User: A phenylalanine in a target loop stands out at this site, with another on a nearby helix. The target is the gammaproteobacterial UPF0234 protein CMO23_04870, and the binder is a 72-residue helical miniprotein.

Target: MPSFDIVSIIDKQELRNAIDQTNRELCTRFDLKGIDARVDNTDNDIVIVAEVEFQTRQILEILHSKLAKRKIDINCIEMGELSTNLAEARQKLVAKEGIDKELGRTLIKILKGSKLKIQIQMQDNQLRVSSKSRNVLQEAIQKIKDSKQKFPLQFENFRD

Starting binder: NRALLIRIRRVLKKLKRNFRDAVEEAGDDEEAVEAVKEEFEDYLREALEFYKGDSAEIEALIEALLEYVESQ

Predicted starting complex, target first:
Amino acid sequence: MPSFDIVSIIDKQELRNAIDQTNRELCTRFDLKGIDARVDNTDNDIVIVAEVEFQTRQILEILHSKLAKRKIDINCIEMGELSTNLAEARQKLVAKEGIDKELGRTLIKILKGSKLKIQIQMQDNQLRVSSKSRNVLQEAIQKIKDSKQKFPLQFENFRD
Amino acid sequence: NRALLIRIRRVLKKLKRNFRDAVEEAGDDEEAVEAVKEEFEDYLREALEFYKGDSAEIEALIEALLEYVESQ
């Protein structure tokens, strides 16, 4: 039975590379030179560390630029807690990937509202869309594209 | 908070030094100097907006550096 998967994937090496480029720029620009600041990550959990809060905003702009250059859609970057103590400021970020239950429900609603003859299965962090007709599957893809979701989506694993 | 104010003073002192170094590196190139000033002015205006309403002392320190940059 023809099918494809709706996914949202981040290239982990490119994420790490963008963070490394950000940290290199912090060491070289005249307006950032000598500031005790860095970007750290563990997998998709990111933290910007700076001396004061407003610095985290400038560093985030640099990080967004490096992500975009490496074709990582910055809409996948979710803002977390901004916290301060006597020593430093910290801005938490999450590079979100996968289709969570809320986004999955939204996509299912869009596809069911289309009245296309399709089957939809939520699988871990992806959706599988099946139909007897390849043309119906292409219409389903176009419906999702036309919905202009802000979260980055890819259509993969086409099967017959 | 007094500790935060000390830290902001330290950051602004580093930023002022960085500004002076950037202007010196630009030398006699008036367009390069104006680009440096605009970049630092934009940065300081963003910082001022960030702290707007939080602390008059922090705002005053940022404004003083902004006026210095504008006067160069």

How do they meet?

Model: Every structure and outcome here is a computed prediction, with no laboratory measurement behind it. The binder's first helix runs along the target's loops, including Phe30, while its second covers target Phe30 and Phe54. The starting binder is the current lead.

User: With R7W, F50E and Y51T, how does binding compare?

Model: It is predicted to be worse, with no reliable pose. Arg7 originally contacts target Leu86 and Ala87, while Phe50 and Tyr51 in helix 2 cover target Phe54. Losing that aromatic cover may hurt, but the mutations cannot be separated.

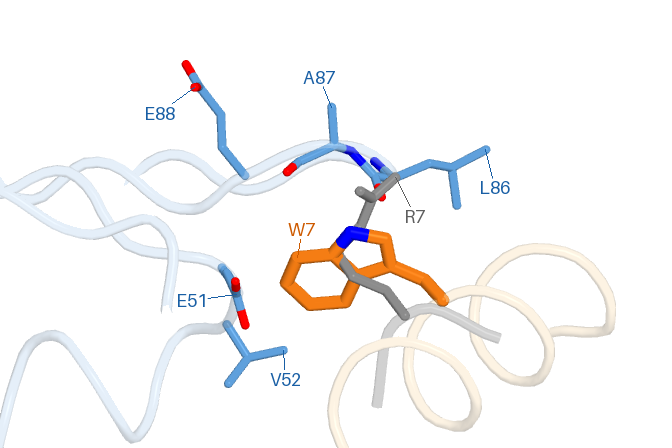
R7W near target Glu51, Val52 and Leu86, with old side chains gray, new ones orange and target residues blue. These views use one predicted model apiece and draw its polar contacts as dashes; the description keeps to bonds found in a majority of the models.

User: Do R7I, N18L and F50L compromise recognition?

Model: Yes, predicted recognition suffers, and the pose is uncertain. Arg7 and Asn18 in helix 1 hydrogen-bond to the target's backbone, which isoleucine and leucine side chains cannot do. Shrinking Phe50 may also contribute.

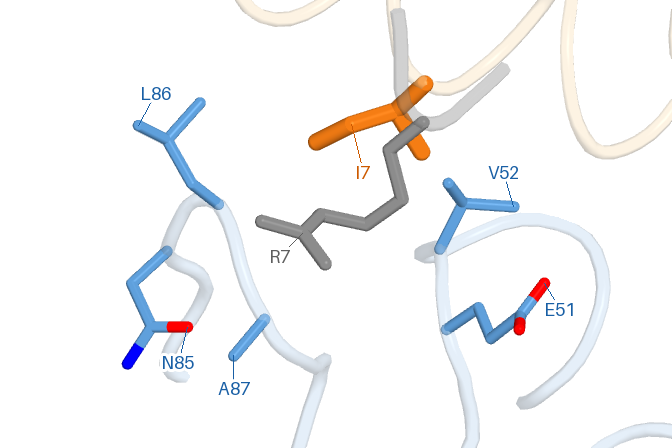
R7I near target Asn85, Leu86 and Ala87.

User: Does D21N improve complementarity?

Model: No, predicted binding is about the same, so Asp21 stays. Neither side chain at this helix 1 position keeps contact with the target.

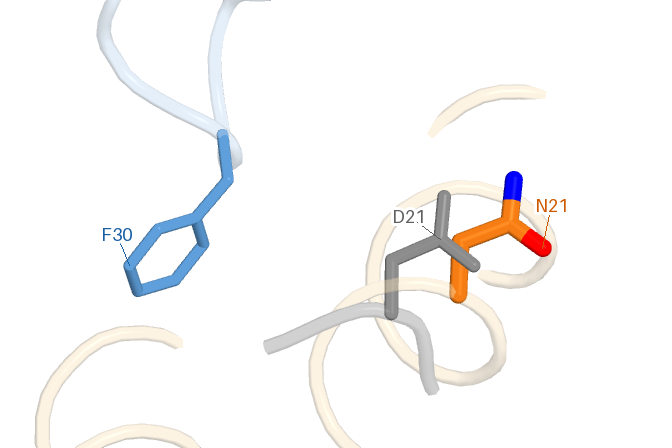
D21N with target Phe30.

User: What is the expected effect of L15I?

Model: Essentially none, and it is not kept. Leu15 in helix 1 rests against target Asp31, whereas isoleucine only grazes target Asp31, Ile35 and Phe54.

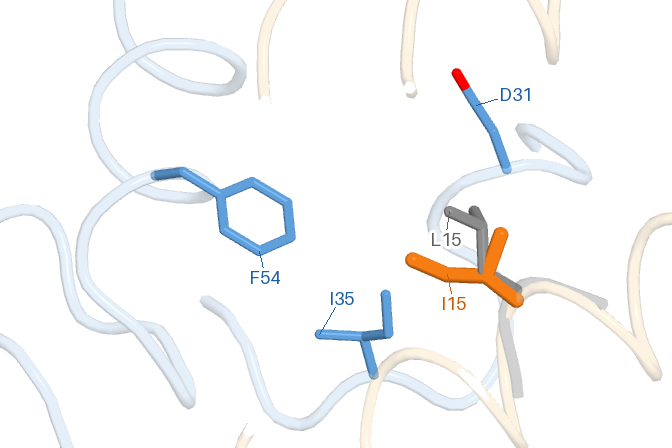
L15I near target Asp31, Ile35 and Phe54.

User: Does A22Q help, or is it a liability?

Model: It improves predicted binding and becomes the current lead. Ala22 in helix 1 sits against target Phe30, which glutamine merely brushes. Binder Glu39 and Tyr43 now reach that ring, and Glu39 no longer crowds the like-charged target Asp31. The gain may thus be indirect, and comes despite Arg7 losing a hydrogen bond.

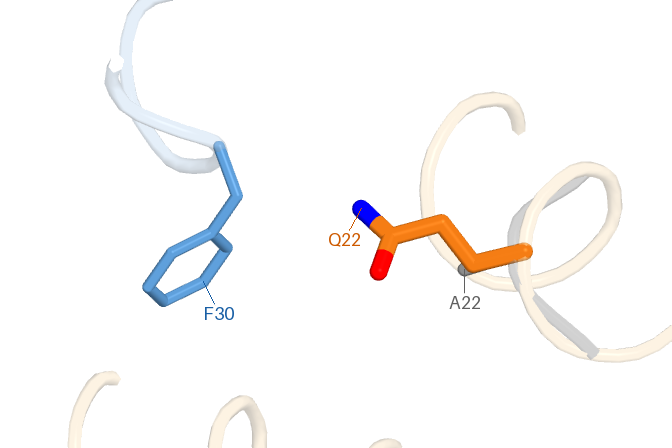
A22Q beside target Phe30, with the old binder laid onto the new pose.

User: Is binding enhanced by A3E, Y43D and E46D?

Model: No, predicted binding falls sharply, and no dependable pose emerges. In the current lead, Ala3 touches target Leu86, Tyr43 spans target Phe30, Asp31 and Phe54, and Glu46 hydrogen-bonds to target Gln58. Aspartate at 43 plausibly sacrifices hydrophobic contact and repels target Asp31, though it is not tested alone.

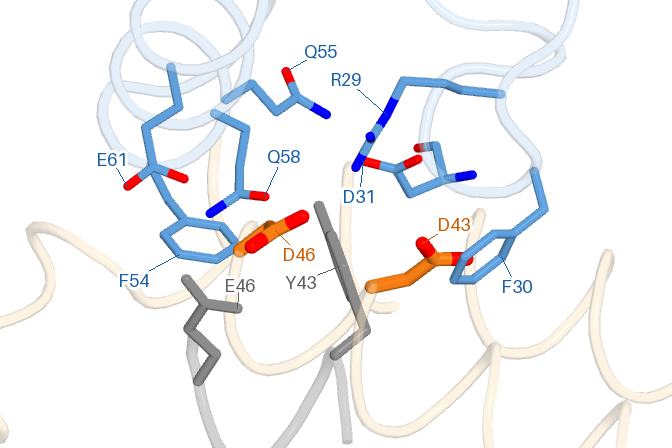
Y43D and E46D laid onto the earlier pose, near target Phe30, Asp31, Phe54 and Gln58.

User: How does V11S compare with the current lead?

Model: Its predicted binding is comparable, so Val11 stays. Serine in helix 1 trades packing on target Glu51 and Val52 for hydrogen bonds to target Glu51 and Gln55, while binder Arg10 loses its salt bridge. The gains and losses seem to cancel.

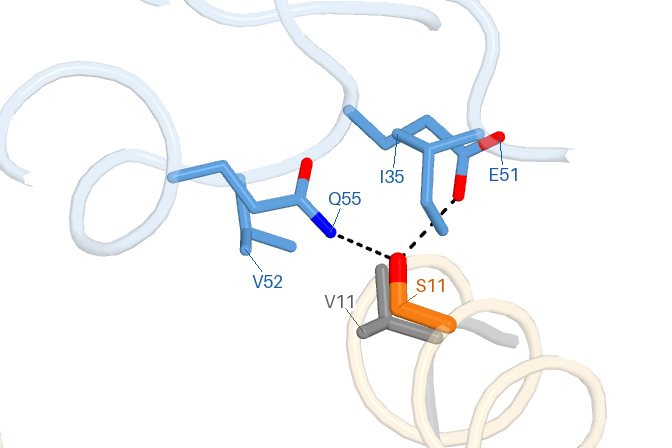
V11S near target Glu51, Val52 and Gln55.

User: Does A47E compromise recognition?

Model: No, predicted recognition is unaffected, and Ala47 stays. Both side chains lean on target Phe54 from helix 2, glutamate presumably using its methylene groups.

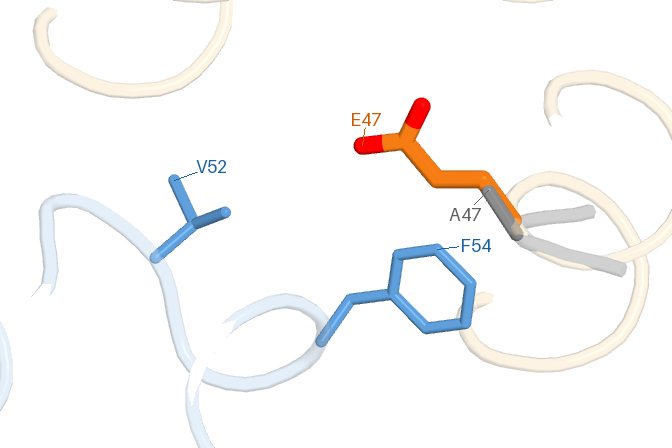
A47E near target Val52 and Phe54.

User: Do E39W, Y43N and F50L improve complementarity?

Model: No, predicted binding is far worse, with no trustworthy pose. The original helix 2 residues together cover target Phe30 and Phe54. Another small polar residue at 43 is suspect, but the other mutations could share the blame.

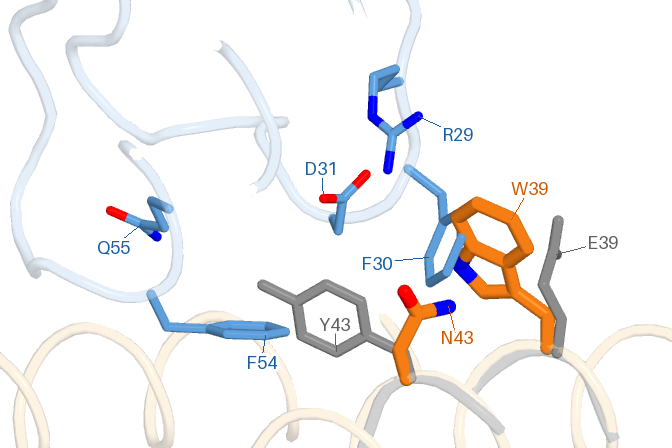
Y43N and E39W laid onto the earlier pose, near target Phe30, Asp31 and Phe54.

User: What should I expect from I8M?

Model: It is expected to enhance binding, and becomes the current lead. Both side chains contact target Val52 from helix 1. Binder Tyr51 now hydrogen-bonds to target Glu53, and Tyr43 touches target Gln58, so flexible methionine may let the binder settle better.

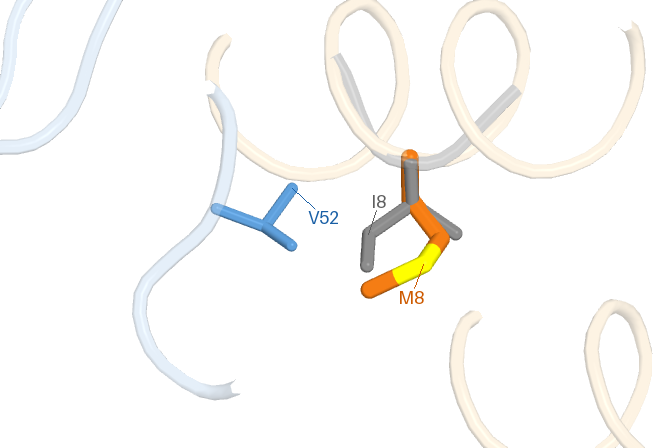
I8M beside target Val52.

User: Are E39R, F40W and Y43L a help or a liability?

Model: Together they improve predicted binding and are carried forward. In helix 2, Arg39 keeps contact with target Phe30, Trp40 reaches both that ring and target Asp31, and Leu43 retains tyrosine's partners. Binder Gln22 also gains a hydrogen bond to the backbone of target Phe30. A snugger fit around this loop is plausible, but no single mutation can be credited.

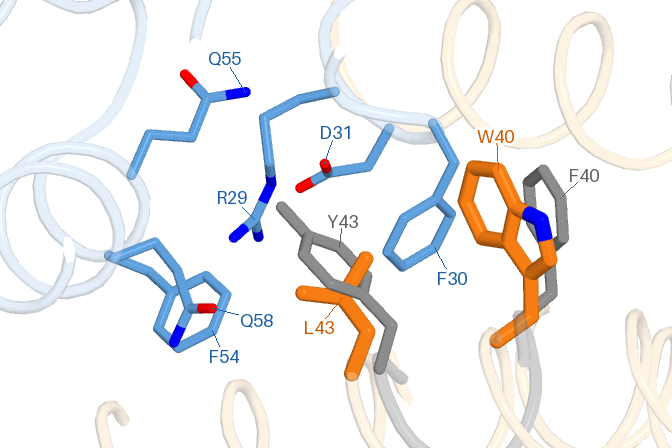
Y43L and F40W near target Phe30, Asp31 and Phe54.

User: Do E24A, V33I and A64G enhance binding?

Model: No, predicted binding is essentially unaltered, and they are dropped. These positions, one in each helix, have no lasting target contact before or after.

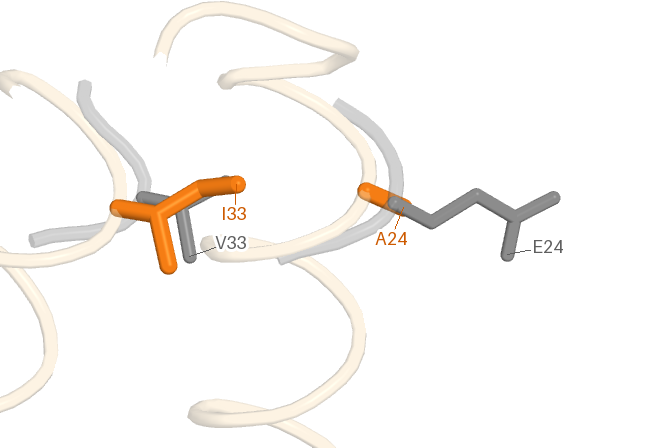
E24A and V33I, with no target residue close enough to draw.

User: How does Q22I compare with the current lead?

Model: It is predicted to bind far worse. Isoleucine touches target Phe30 but cannot make glutamine's hydrogen bond to its backbone. Binder Lys14, Leu15 and Arg39 also lose contacts along that loop, suggesting that the branched side chain disturbs the wider fit.

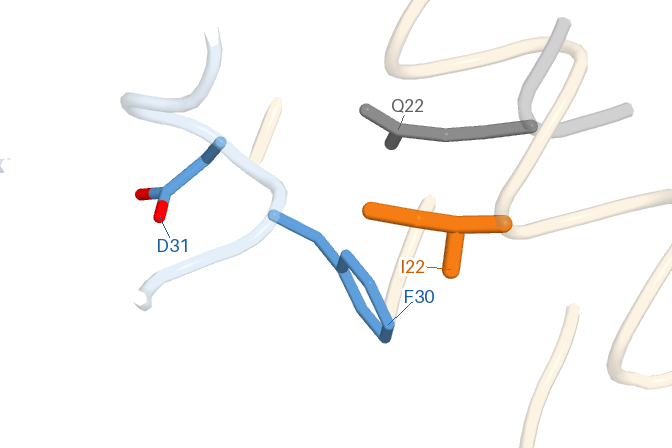
Q22I near target Phe30 and Asp31.

User: Do L15F, A47M and I58V compromise recognition?

Model: No, predicted recognition improves, and this variant becomes the current lead. Phe15 adds target Ile35 to leucine's contact with Asp31, Met47 stays on target Phe54, and position 58 in helix 3 remains off the interface. Binder Arg7 gains contacts with target Thr84, Leu86 and Glu88. The larger side chains may fill space better, though their contributions are not separated.

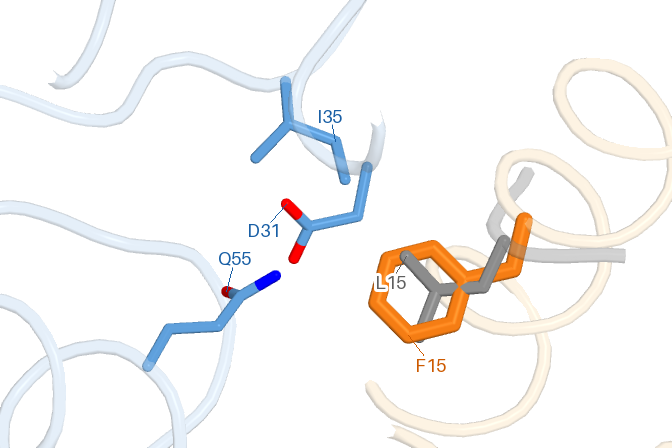
L15F near target Asp31, Ile35 and Gln55.

User: Does R39M improve complementarity?

Model: No, modelled binding is about unchanged, so Arg39 stays. Both long side chains lie against target Phe30, suggesting that the positive charge is dispensable.

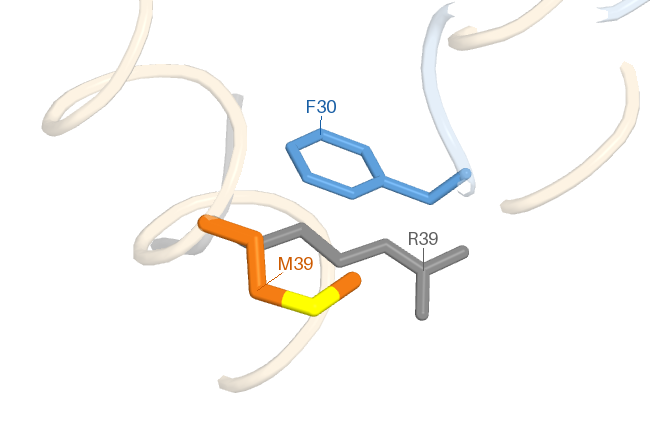
R39M beside target Phe30.

User: What is the expected effect of W40L?

Model: It is expected to diminish binding, so Trp40 stays. Leucine keeps target Phe30 but loses Asp31, and binder Phe15 slips off target Ile35. Tryptophan's broad ring probably supports the packing around this loop.

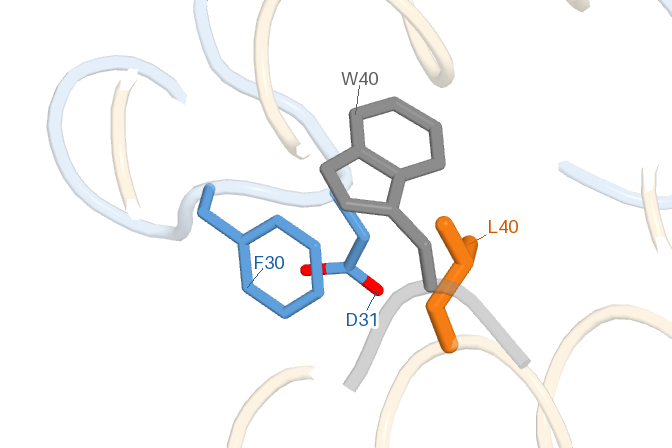
W40L near target Phe30 and Asp31.

User: Is E46G a help or a liability?

Model: Neither, as it is predicted to be neutral, and Glu46 stays. Glutamate lies against target Phe54, which glycine scarcely reaches, so this helix 2 contact appears secondary.

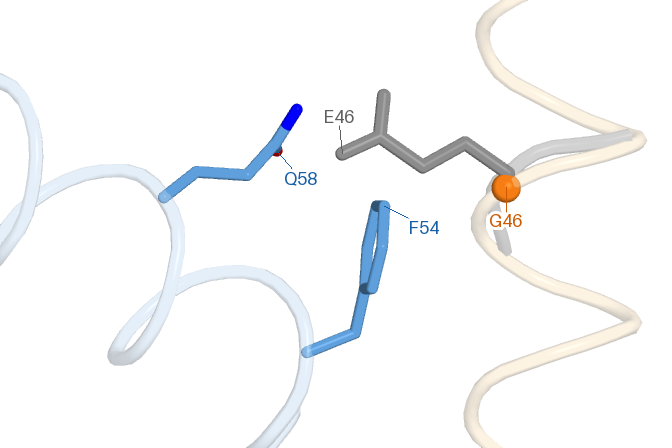
E46G near target Phe54 and Gln58.

User: Is binding enhanced by L4F?

Model: No, predicted binding hardly moves, and Leu4 stays. Early in helix 1, phenylalanine makes fuller contact with target Val52, and binder Val11 reaches it too. The contacts do not explain why this brings no gain.

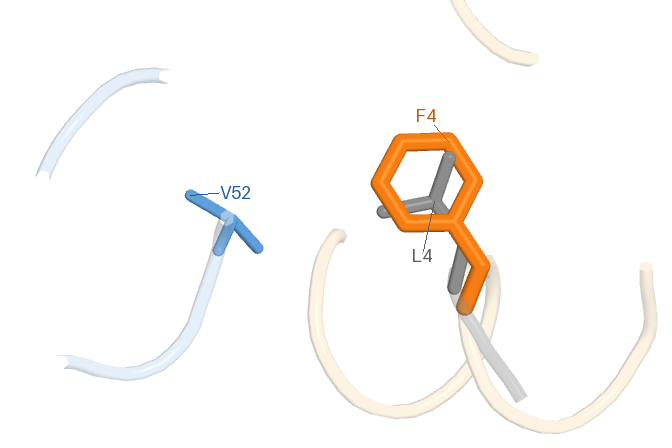
L4F beside target Val52.

User: How does K14Q compare with the current lead?

Model: It is predicted to bind comparably, so Lys14 stays. Glutamine in helix 1 gives up the salt bridge to target Glu51, but keeps contact with target Ile35 and moves the backbone hydrogen bond from target Gly34 to Lys33, which may compensate.

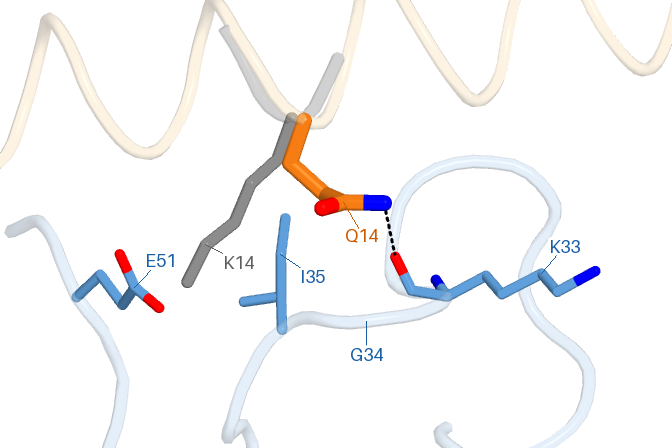
K14Q near target Lys33, Gly34, Ile35 and Glu51.

User: Which design is best overall?

Model: The one carrying I8M, L15F, A22Q, E39R, F40W, Y43L, A47M and I58V. It has a confidently modelled interface and is predicted to bind far better than the starting binder.

Final binder: NRALLIRMRRVLKKFKRNFRDQVEEAGDDEEAVEAVKERWEDLLREMLEFYKGDSAEVEALIEALLEYVESQ

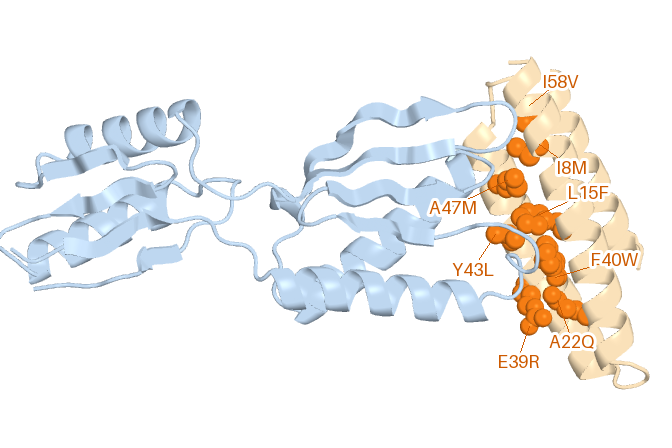
The final complex, with the target pale blue, the binder pale orange and the mutated side chains as orange spheres.

User: What does this target want from a binder?

Model: The predictions favor hydrophobic cover for target Phe30 and Phe54, with hydrogen bonds to the neighboring loop backbone. On the binder, the clearest single-mutation evidence supports glutamine at 22, tryptophan at 40 and methionine at 8, the last against target Val52.

Evidence from combined mutations favors Phe15 against target Asp31 and Ile35, a hydrophobic residue at 43 spanning both target rings, and Met47, Phe50 and Tyr51 around target Phe54. It also suggests keeping Arg7 and Asn18 for their backbone hydrogen bonds. Binder positions 11, 14, 39 and 46 tolerate the single mutations tried.

The predictions argue against isoleucine at 22 and leucine at 40 and, less conclusively, against small polar residues at 43 or losing the ring at 50.